# Substitutions in a minibinder against a recombinase zinc beta ribbon protein

The target was a recombinase zinc beta ribbon domain-containing protein from Bacillota.

Target sequence: MSPVQCFGCGLVAQDEIGGKRCLALKRIVGNNDRNQYWSCYYYLPVIVEDKPLTAFEHLLLKQAEIDRKK

Starting binder sequence: SSRREARRALRRLIRVARERLRGGANRRAIRRVERAISRLERRLRNDKRAVRRIIIKLLRALQSPEFRGVNRADVIAVMKALLNLRLAVRASQ

Structure prediction before any mutation:
């Protein structure tokens, strides 16, 4: 599993005041995460077709992916 | 994943959409979803980019005010079926 950054992850939602929260791990993504690389089971790169998927849509996609792997 | 897996995922989507959306959405919204699913069916073999675009448009339609009357768990079930189809389509090529 390759190291990834939270700042490039599609599951990170931005709140009303610009704060970032990972919907999978339910944790704040802050400045301490800016240049941190780590192994994350839930990571998804941001998926863009015509527009980026929302963080909630990424969460549902990850859930479907996990369910397929059993 | 094979073309068979994508077809199986599409059939599941059709079943889930019929079962879950029947009771709550207005008829215009339901017919729009049905027409989009028909387009997915026609395009599945030959135009995977179009299929992915239709999936995204359906995801957004399901989250619109037109579907506020539908139970949220039922909307989510249809969205998951759409995303499962997207996984099957991406994996096939």

All structures and binding effects described here were computed, not measured.

Trial 1. With R52T and I56T, interaction with the target was predicted to be disfavoured relative to the starting design, the initial incumbent. In binder helix 3, R52 had formed a salt bridge with target E49, while I56 lay against E49 and L53. The variant could not be placed reliably on the target. Threonine, short and neutral, could plausibly replace neither the charge nor the hydrophobic reach.

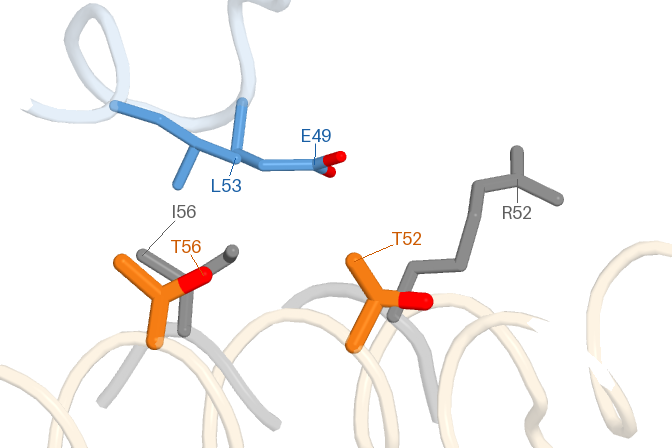
R52T and I56T near target E49 and L53, with old side chains gray, new ones orange and target residues blue. Dashes in these pictures mark polar contacts in a single prediction; the discussion ignores those that don't recur across predictions.

Trial 2. Engineered into the incumbent, E5R and R60K loosened predicted binding. Binder E5, in helix 1, had paired with target R68. Binder R60, in helix 3, had paired with target E57 and hydrogen-bonded to the P52 backbone. No dependable binding geometry emerged. Repulsion between the new R5 and target R68 was a possible cause, though the substitutions were not separated.

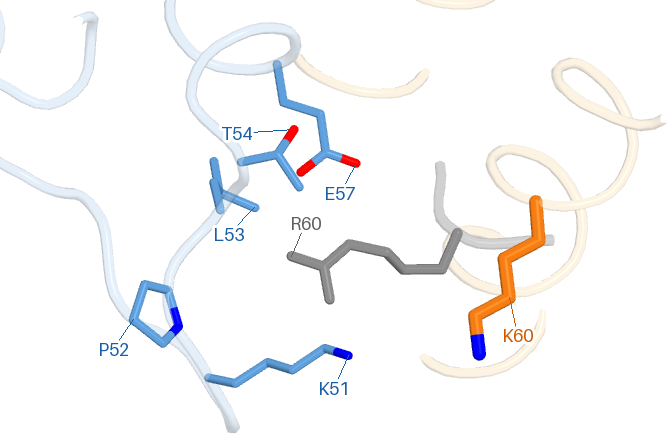
R60K beside target K51, P52 and E57.

Trial 3. Versus the incumbent, Q63K was predicted to bind far worse. Binder Q63, in helix 3, had hydrogen-bonded to target E57, and the lysine's contacts could not be established. Although a positive charge might seem suited to glutamate, the result suggested that the length and geometry of the amide mattered more.

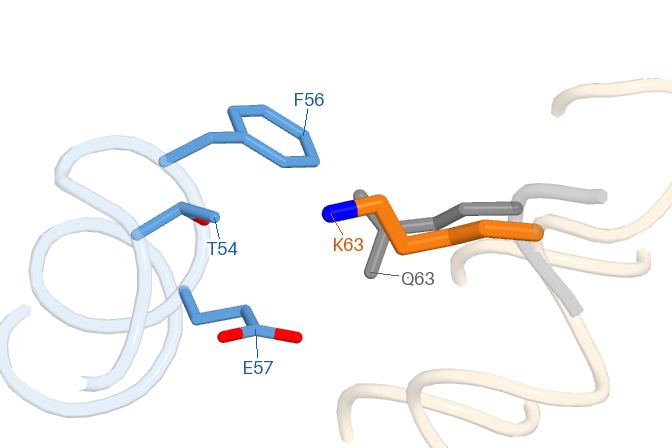
Q63K with target T54, F56 and E57.

Trial 4. L59P likely made a far looser binder than the incumbent, by prediction. Binder L59 had only grazed target E57, so lost contact explained little. The variant's placement was uncertain, but proline lacks a backbone amide hydrogen and probably disturbed helix 3, which carried several interface residues.

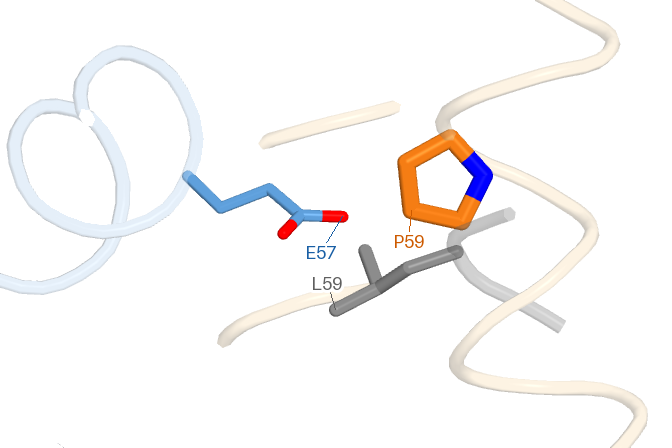
L59P next to target E57.

Trial 5. The computed effect of R53Q and Q63E on binding was negative. Binder R53, in helix 3, had made marginal contact with target D50, while Q63 hydrogen-bonded to target E57. The new contacts were unresolved. Removing a positive charge and adding a negative one presumably suited this acidic surface poorly.

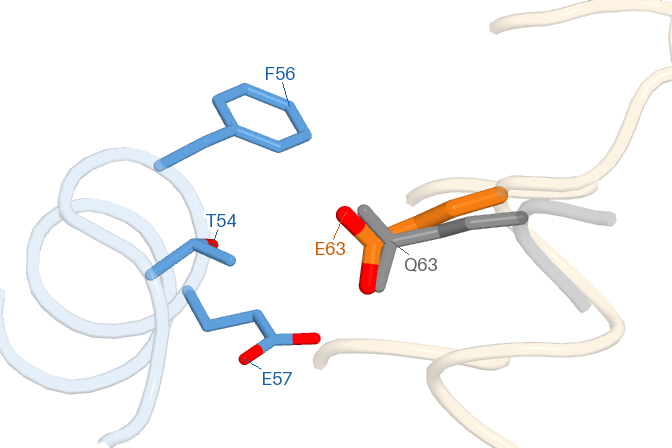
Q63E with target T54, F56 and E57.

Trial 6. In modelled binding, the variant with M79W and A88V fell far short of the incumbent. In binder helix 4, M79 had rested on target L60, and A88 had scarcely reached target R68. Both replacements added bulk and might have crowded the interface, but there was no trustworthy complex to confirm this.

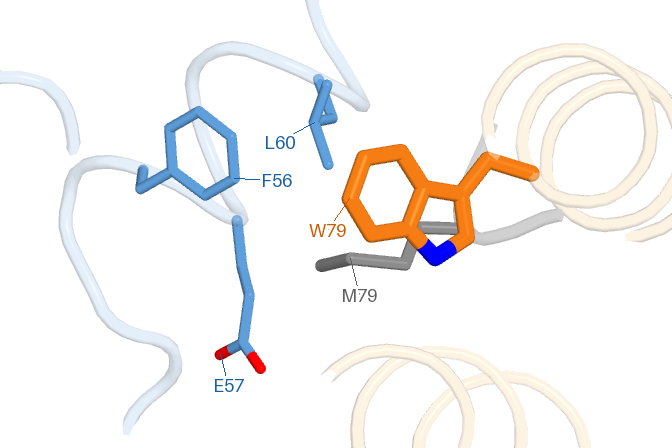
M79W near target F56, E57 and L60.

Trial 7. With R72L and K80F, both in helix 4, interaction was predicted to be disfavoured. Binder R72 had merely brushed target F56, whereas K80 lay against target L60 and Q63 and hydrogen-bonded to the latter. The variant found no clear placement. Phenylalanine could not have supplied that hydrogen bond, which perhaps contributed.

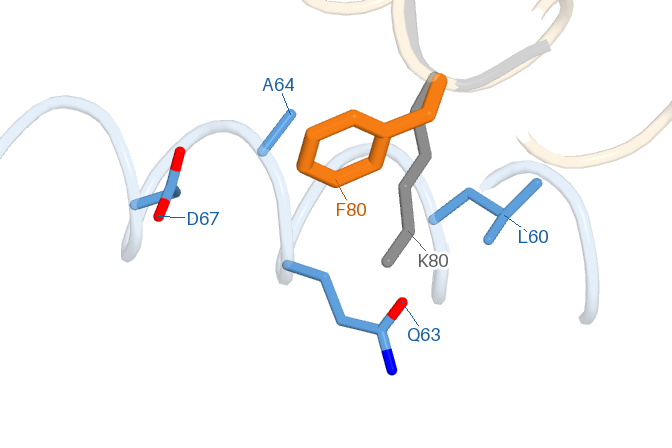
K80F beside target L60, Q63 and D67.

Trial 8. Introduced into the incumbent, R52E and R72S weakened computed binding. The binder's light contact between R72 and target F56 seemed less important than the salt bridge between R52 and target E49. Reversing that charge would set acid against acid, although the variant's geometry was too uncertain to show it.

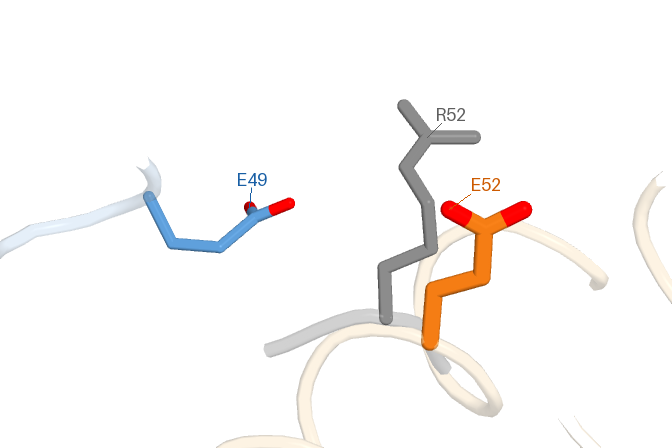
R52E with target E49.

Trial 9. Versus the incumbent, E5D was predicted to bind about equally well, and it was not kept. The salt bridge from binder E5 to target R68 dwindled to a glancing contact with the shorter aspartate. This suggested that the bridge itself contributed little.

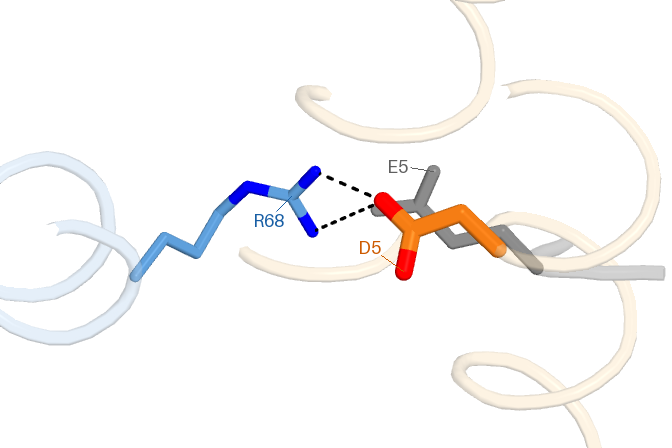
E5D with target R68.

Trial 10. R60P was expected to make the binder looser than the incumbent. Proline could reproduce neither the arginine's salt bridge with target E57 nor its hydrogen bond to the target P52 backbone, and it might have distorted helix 3. These costs presumably outweighed any relief of repulsion from target K51, though no reliable complex was obtained.

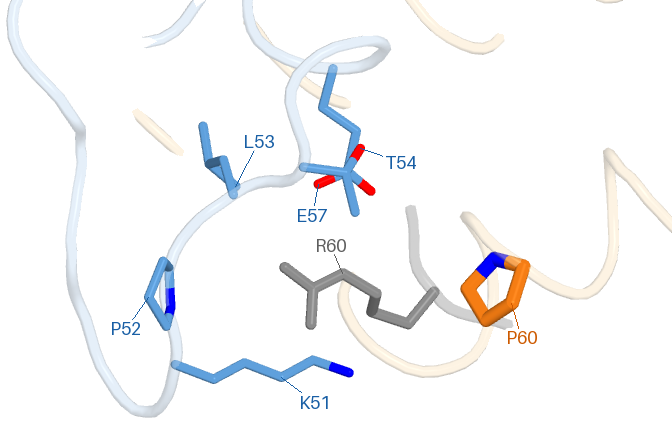
R60P beside target K51, P52 and E57.

Trial 11. The predicted effect of L83F on binding was strongly positive, and the variant became the incumbent. Binder L83, in helix 4, had contacted target L60 and L61. Phenylalanine kept both and extended to L53 and E57, apparently filling a largely hydrophobic site more completely. Elsewhere, binder R52 and I56 lost their packing against target E49 and L53, respectively.

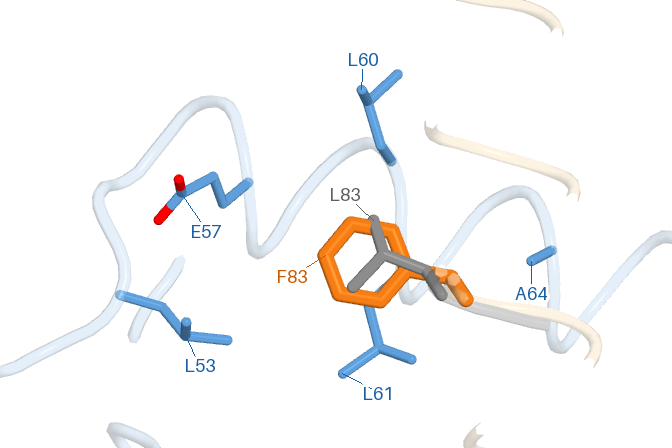
L83F among target L53, E57, L60 and L61.

Trial 12. The F83K variant greatly underperformed the incumbent in computed binding. The ring had nestled among target L53, E57, L60 and L61, whereas the lysine variant could not be positioned with confidence. Burying a charge among leucines was probably costly even with E57 nearby, and the broad aromatic surface was gone as well.

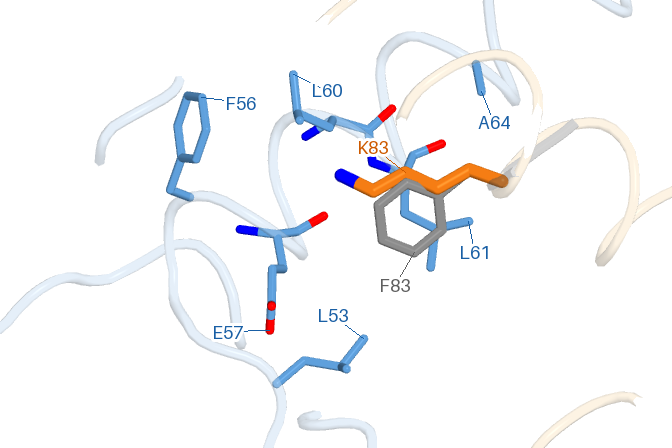
F83K, laid onto the earlier design's pose, among target L53, E57, L60 and L61.

Trial 13. With R86F and L87M, both in helix 4, interaction was predicted to be strongly disfavoured. Binder F86 touched target E49 but lacked the arginine's salt bridge, while M87 retained the leucine's contacts with target L61, A64, E65 and R68. Binder R53 gained a bridge to target D50 and helix 3 gained packing, but I76, K80 and N84 each lost an interaction. Setting a nonpolar ring against a carboxylate may have contributed, as may a shift of helix 4.

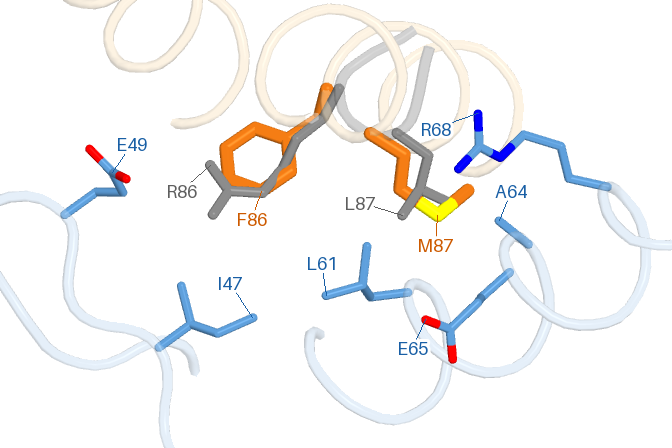
R86F and L87M with target E49, L61, A64, E65 and R68.

Trial 14. Engineered into the incumbent, R86Y and L87I tightened predicted binding, and both were carried forward. Binder Y86 replaced the salt bridge to target E49 with packing and a hydrogen bond, and I87 kept the leucine's partners. Binder R52 and R60 gained packing against target E49 and E57, respectively, and N84 added a backbone hydrogen bond with target R68. The tyrosine hydroxyl offered a plausible reason for the contrast with trial 13, but position 87 differed too.

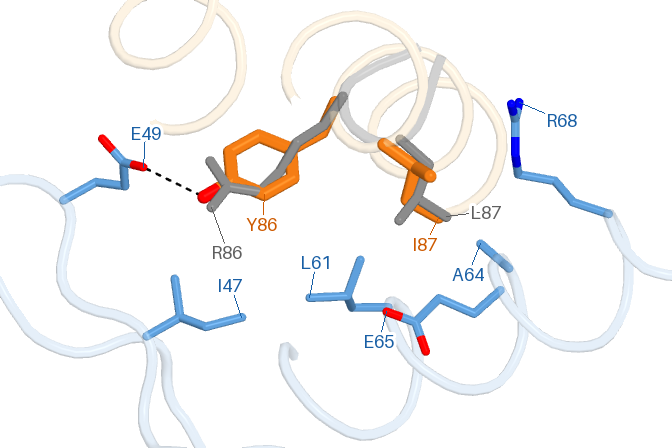
R86Y and L87I with target E49, L61, A64, E65 and R68.

Trial 15. Versus the incumbent, I87Y bound far worse in the model. Tyrosine still met target L61, E65 and R68 but lost A64. Packing also changed elsewhere, with gains at binder I56 and Y86 and losses at R52, R60 and I76. The ring was probably too large to settle near the small alanine as isoleucine had.

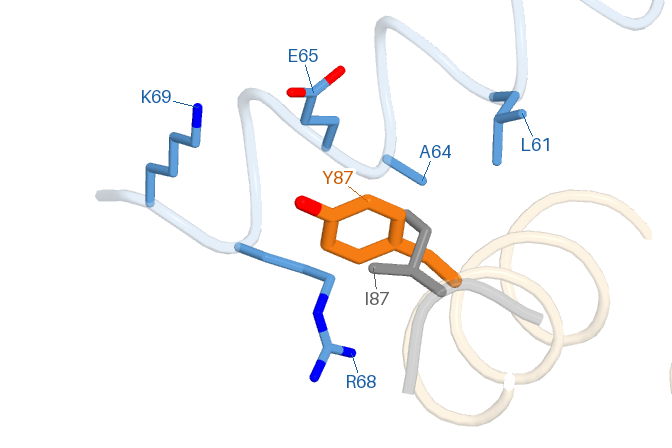
I87Y among target L61, A64, E65 and R68.

Trial 16. R53K was predicted to leave the binder neither appreciably tighter nor looser, and the incumbent stood. Binder R53 formed a salt bridge with target D50 in that design, whereas lysine made no persistent contact. This bridge to a target loop therefore appeared dispensable.

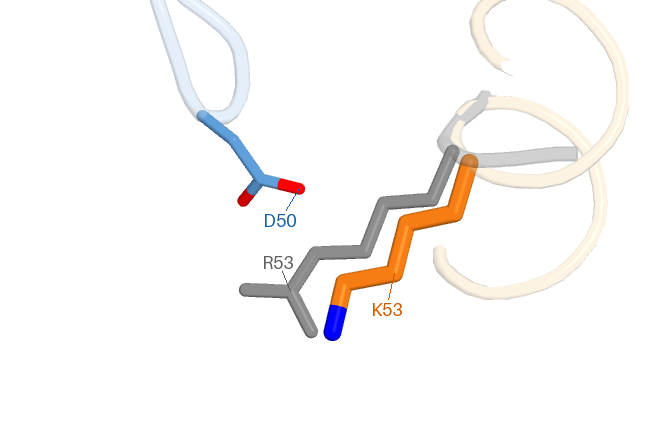
R53K with target D50.

Trial 17. The computed effect of Q63K and I76Y on binding was strongly negative. Binder K63 gave up the hydrogen bond to target E57 and only skimmed F56. In helix 4, I76 had rested against target F56, but Y76 made just a faint contact with target Q63. Binder M79 and K80 also lost their hold on target L60. The result echoed trial 3, although I76Y could have shared the blame.

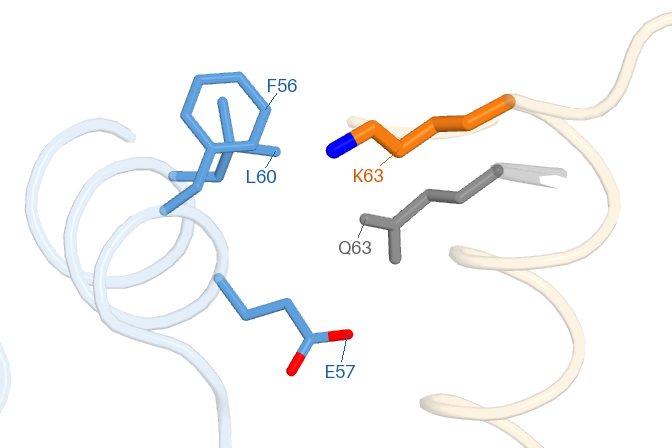
Q63K near target F56, E57 and L60.

Trial 18. The variant with L59V and R60K outperformed the incumbent in predicted binding and replaced it. Binder V59 lay against target E57, where leucine had made no steady contact. K60 kept the packing and salt bridge with E57 but not the hydrogen bond to target P52. Binder M79 gained contact with target F56 as I76 lost it, K80 exchanged its hydrogen bond to target Q63 for a bridge to D67, and I56 left target E49. A closer fit around E57 may have helped, but neither substitution was tested alone.

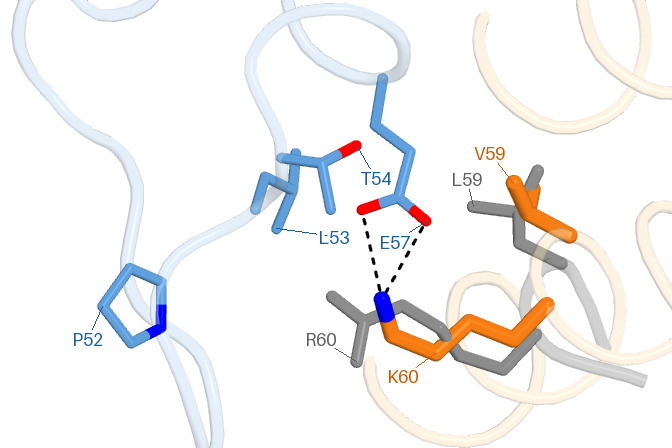
L59V and R60K near target P52, L53 and E57.

Trial 19. With E5D and R53K, interaction was predicted to be essentially unaffected, and neither was adopted. Binder D5 and K53 preserved the salt bridges to target R68 and D50, respectively. Packing against target E49 passed from binder R52 to I56, and M79 lost target F56. As in trials 9 and 16, both positions seemed tolerant of substitutions that kept their charge.

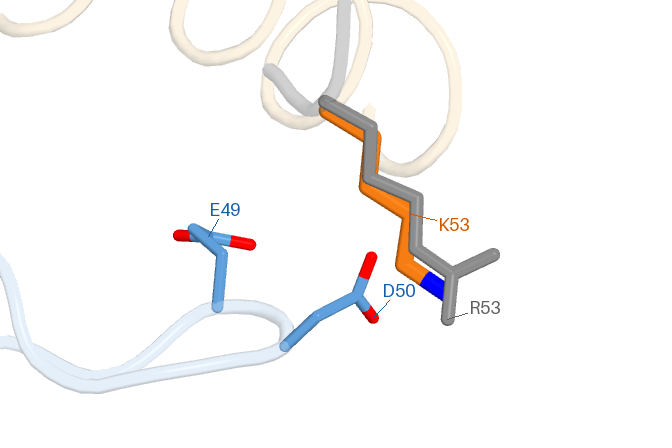
R53K near target E49 and D50.

The best design was the incumbent from trial 18, carrying L59V, R60K, L83F, R86Y and L87I. It was predicted to bind far better than the starting design, with a confidently modelled interface.

Final binder sequence: SSRREARRALRRLIRVARERLRGGANRRAIRRVERAISRLERRLRNDKRAVRRIIIKLVKALQSPEFRGVNRADVIAVMKALFNLYIAVRASQ

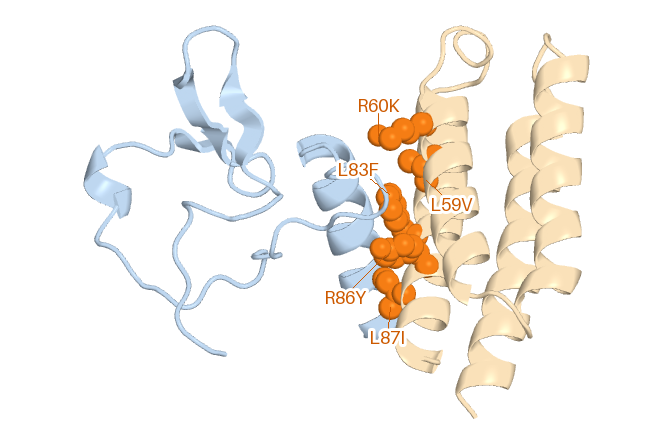
The final complex, with the target pale blue, the binder pale orange and side chains that differ from the start as orange spheres.

The predictions favoured a hydrophobic face on binder helix 4, laid against target L53, F56, L60, L61 and A64. Phenylalanine at binder position 83 gave the only gain traceable to a single substitution. Around it, the preferred design had a flexible M79, an aliphatic I87, a K80 that combined packing with charge, and an N84 that hydrogen-bonded to target R68. At position 86, the favoured side chains offered target E49 a polar partner.

On binder helix 3, the predictions favoured surrounding target E57 with a compact V59, a positive residue at 60 and the neutral amide of Q63, while R52 paired with target E49. Binder positions 5 and 53 accepted conservative changes. The models disfavoured proline in helix 3, lysine at 63 or 83, and tyrosine at 87. On the weaker evidence of paired substitutions, they also argued against charge reversal at 5 or 52, glutamate at 63, phenylalanine at 86, and aromatic bulk at 76, 79 or 80.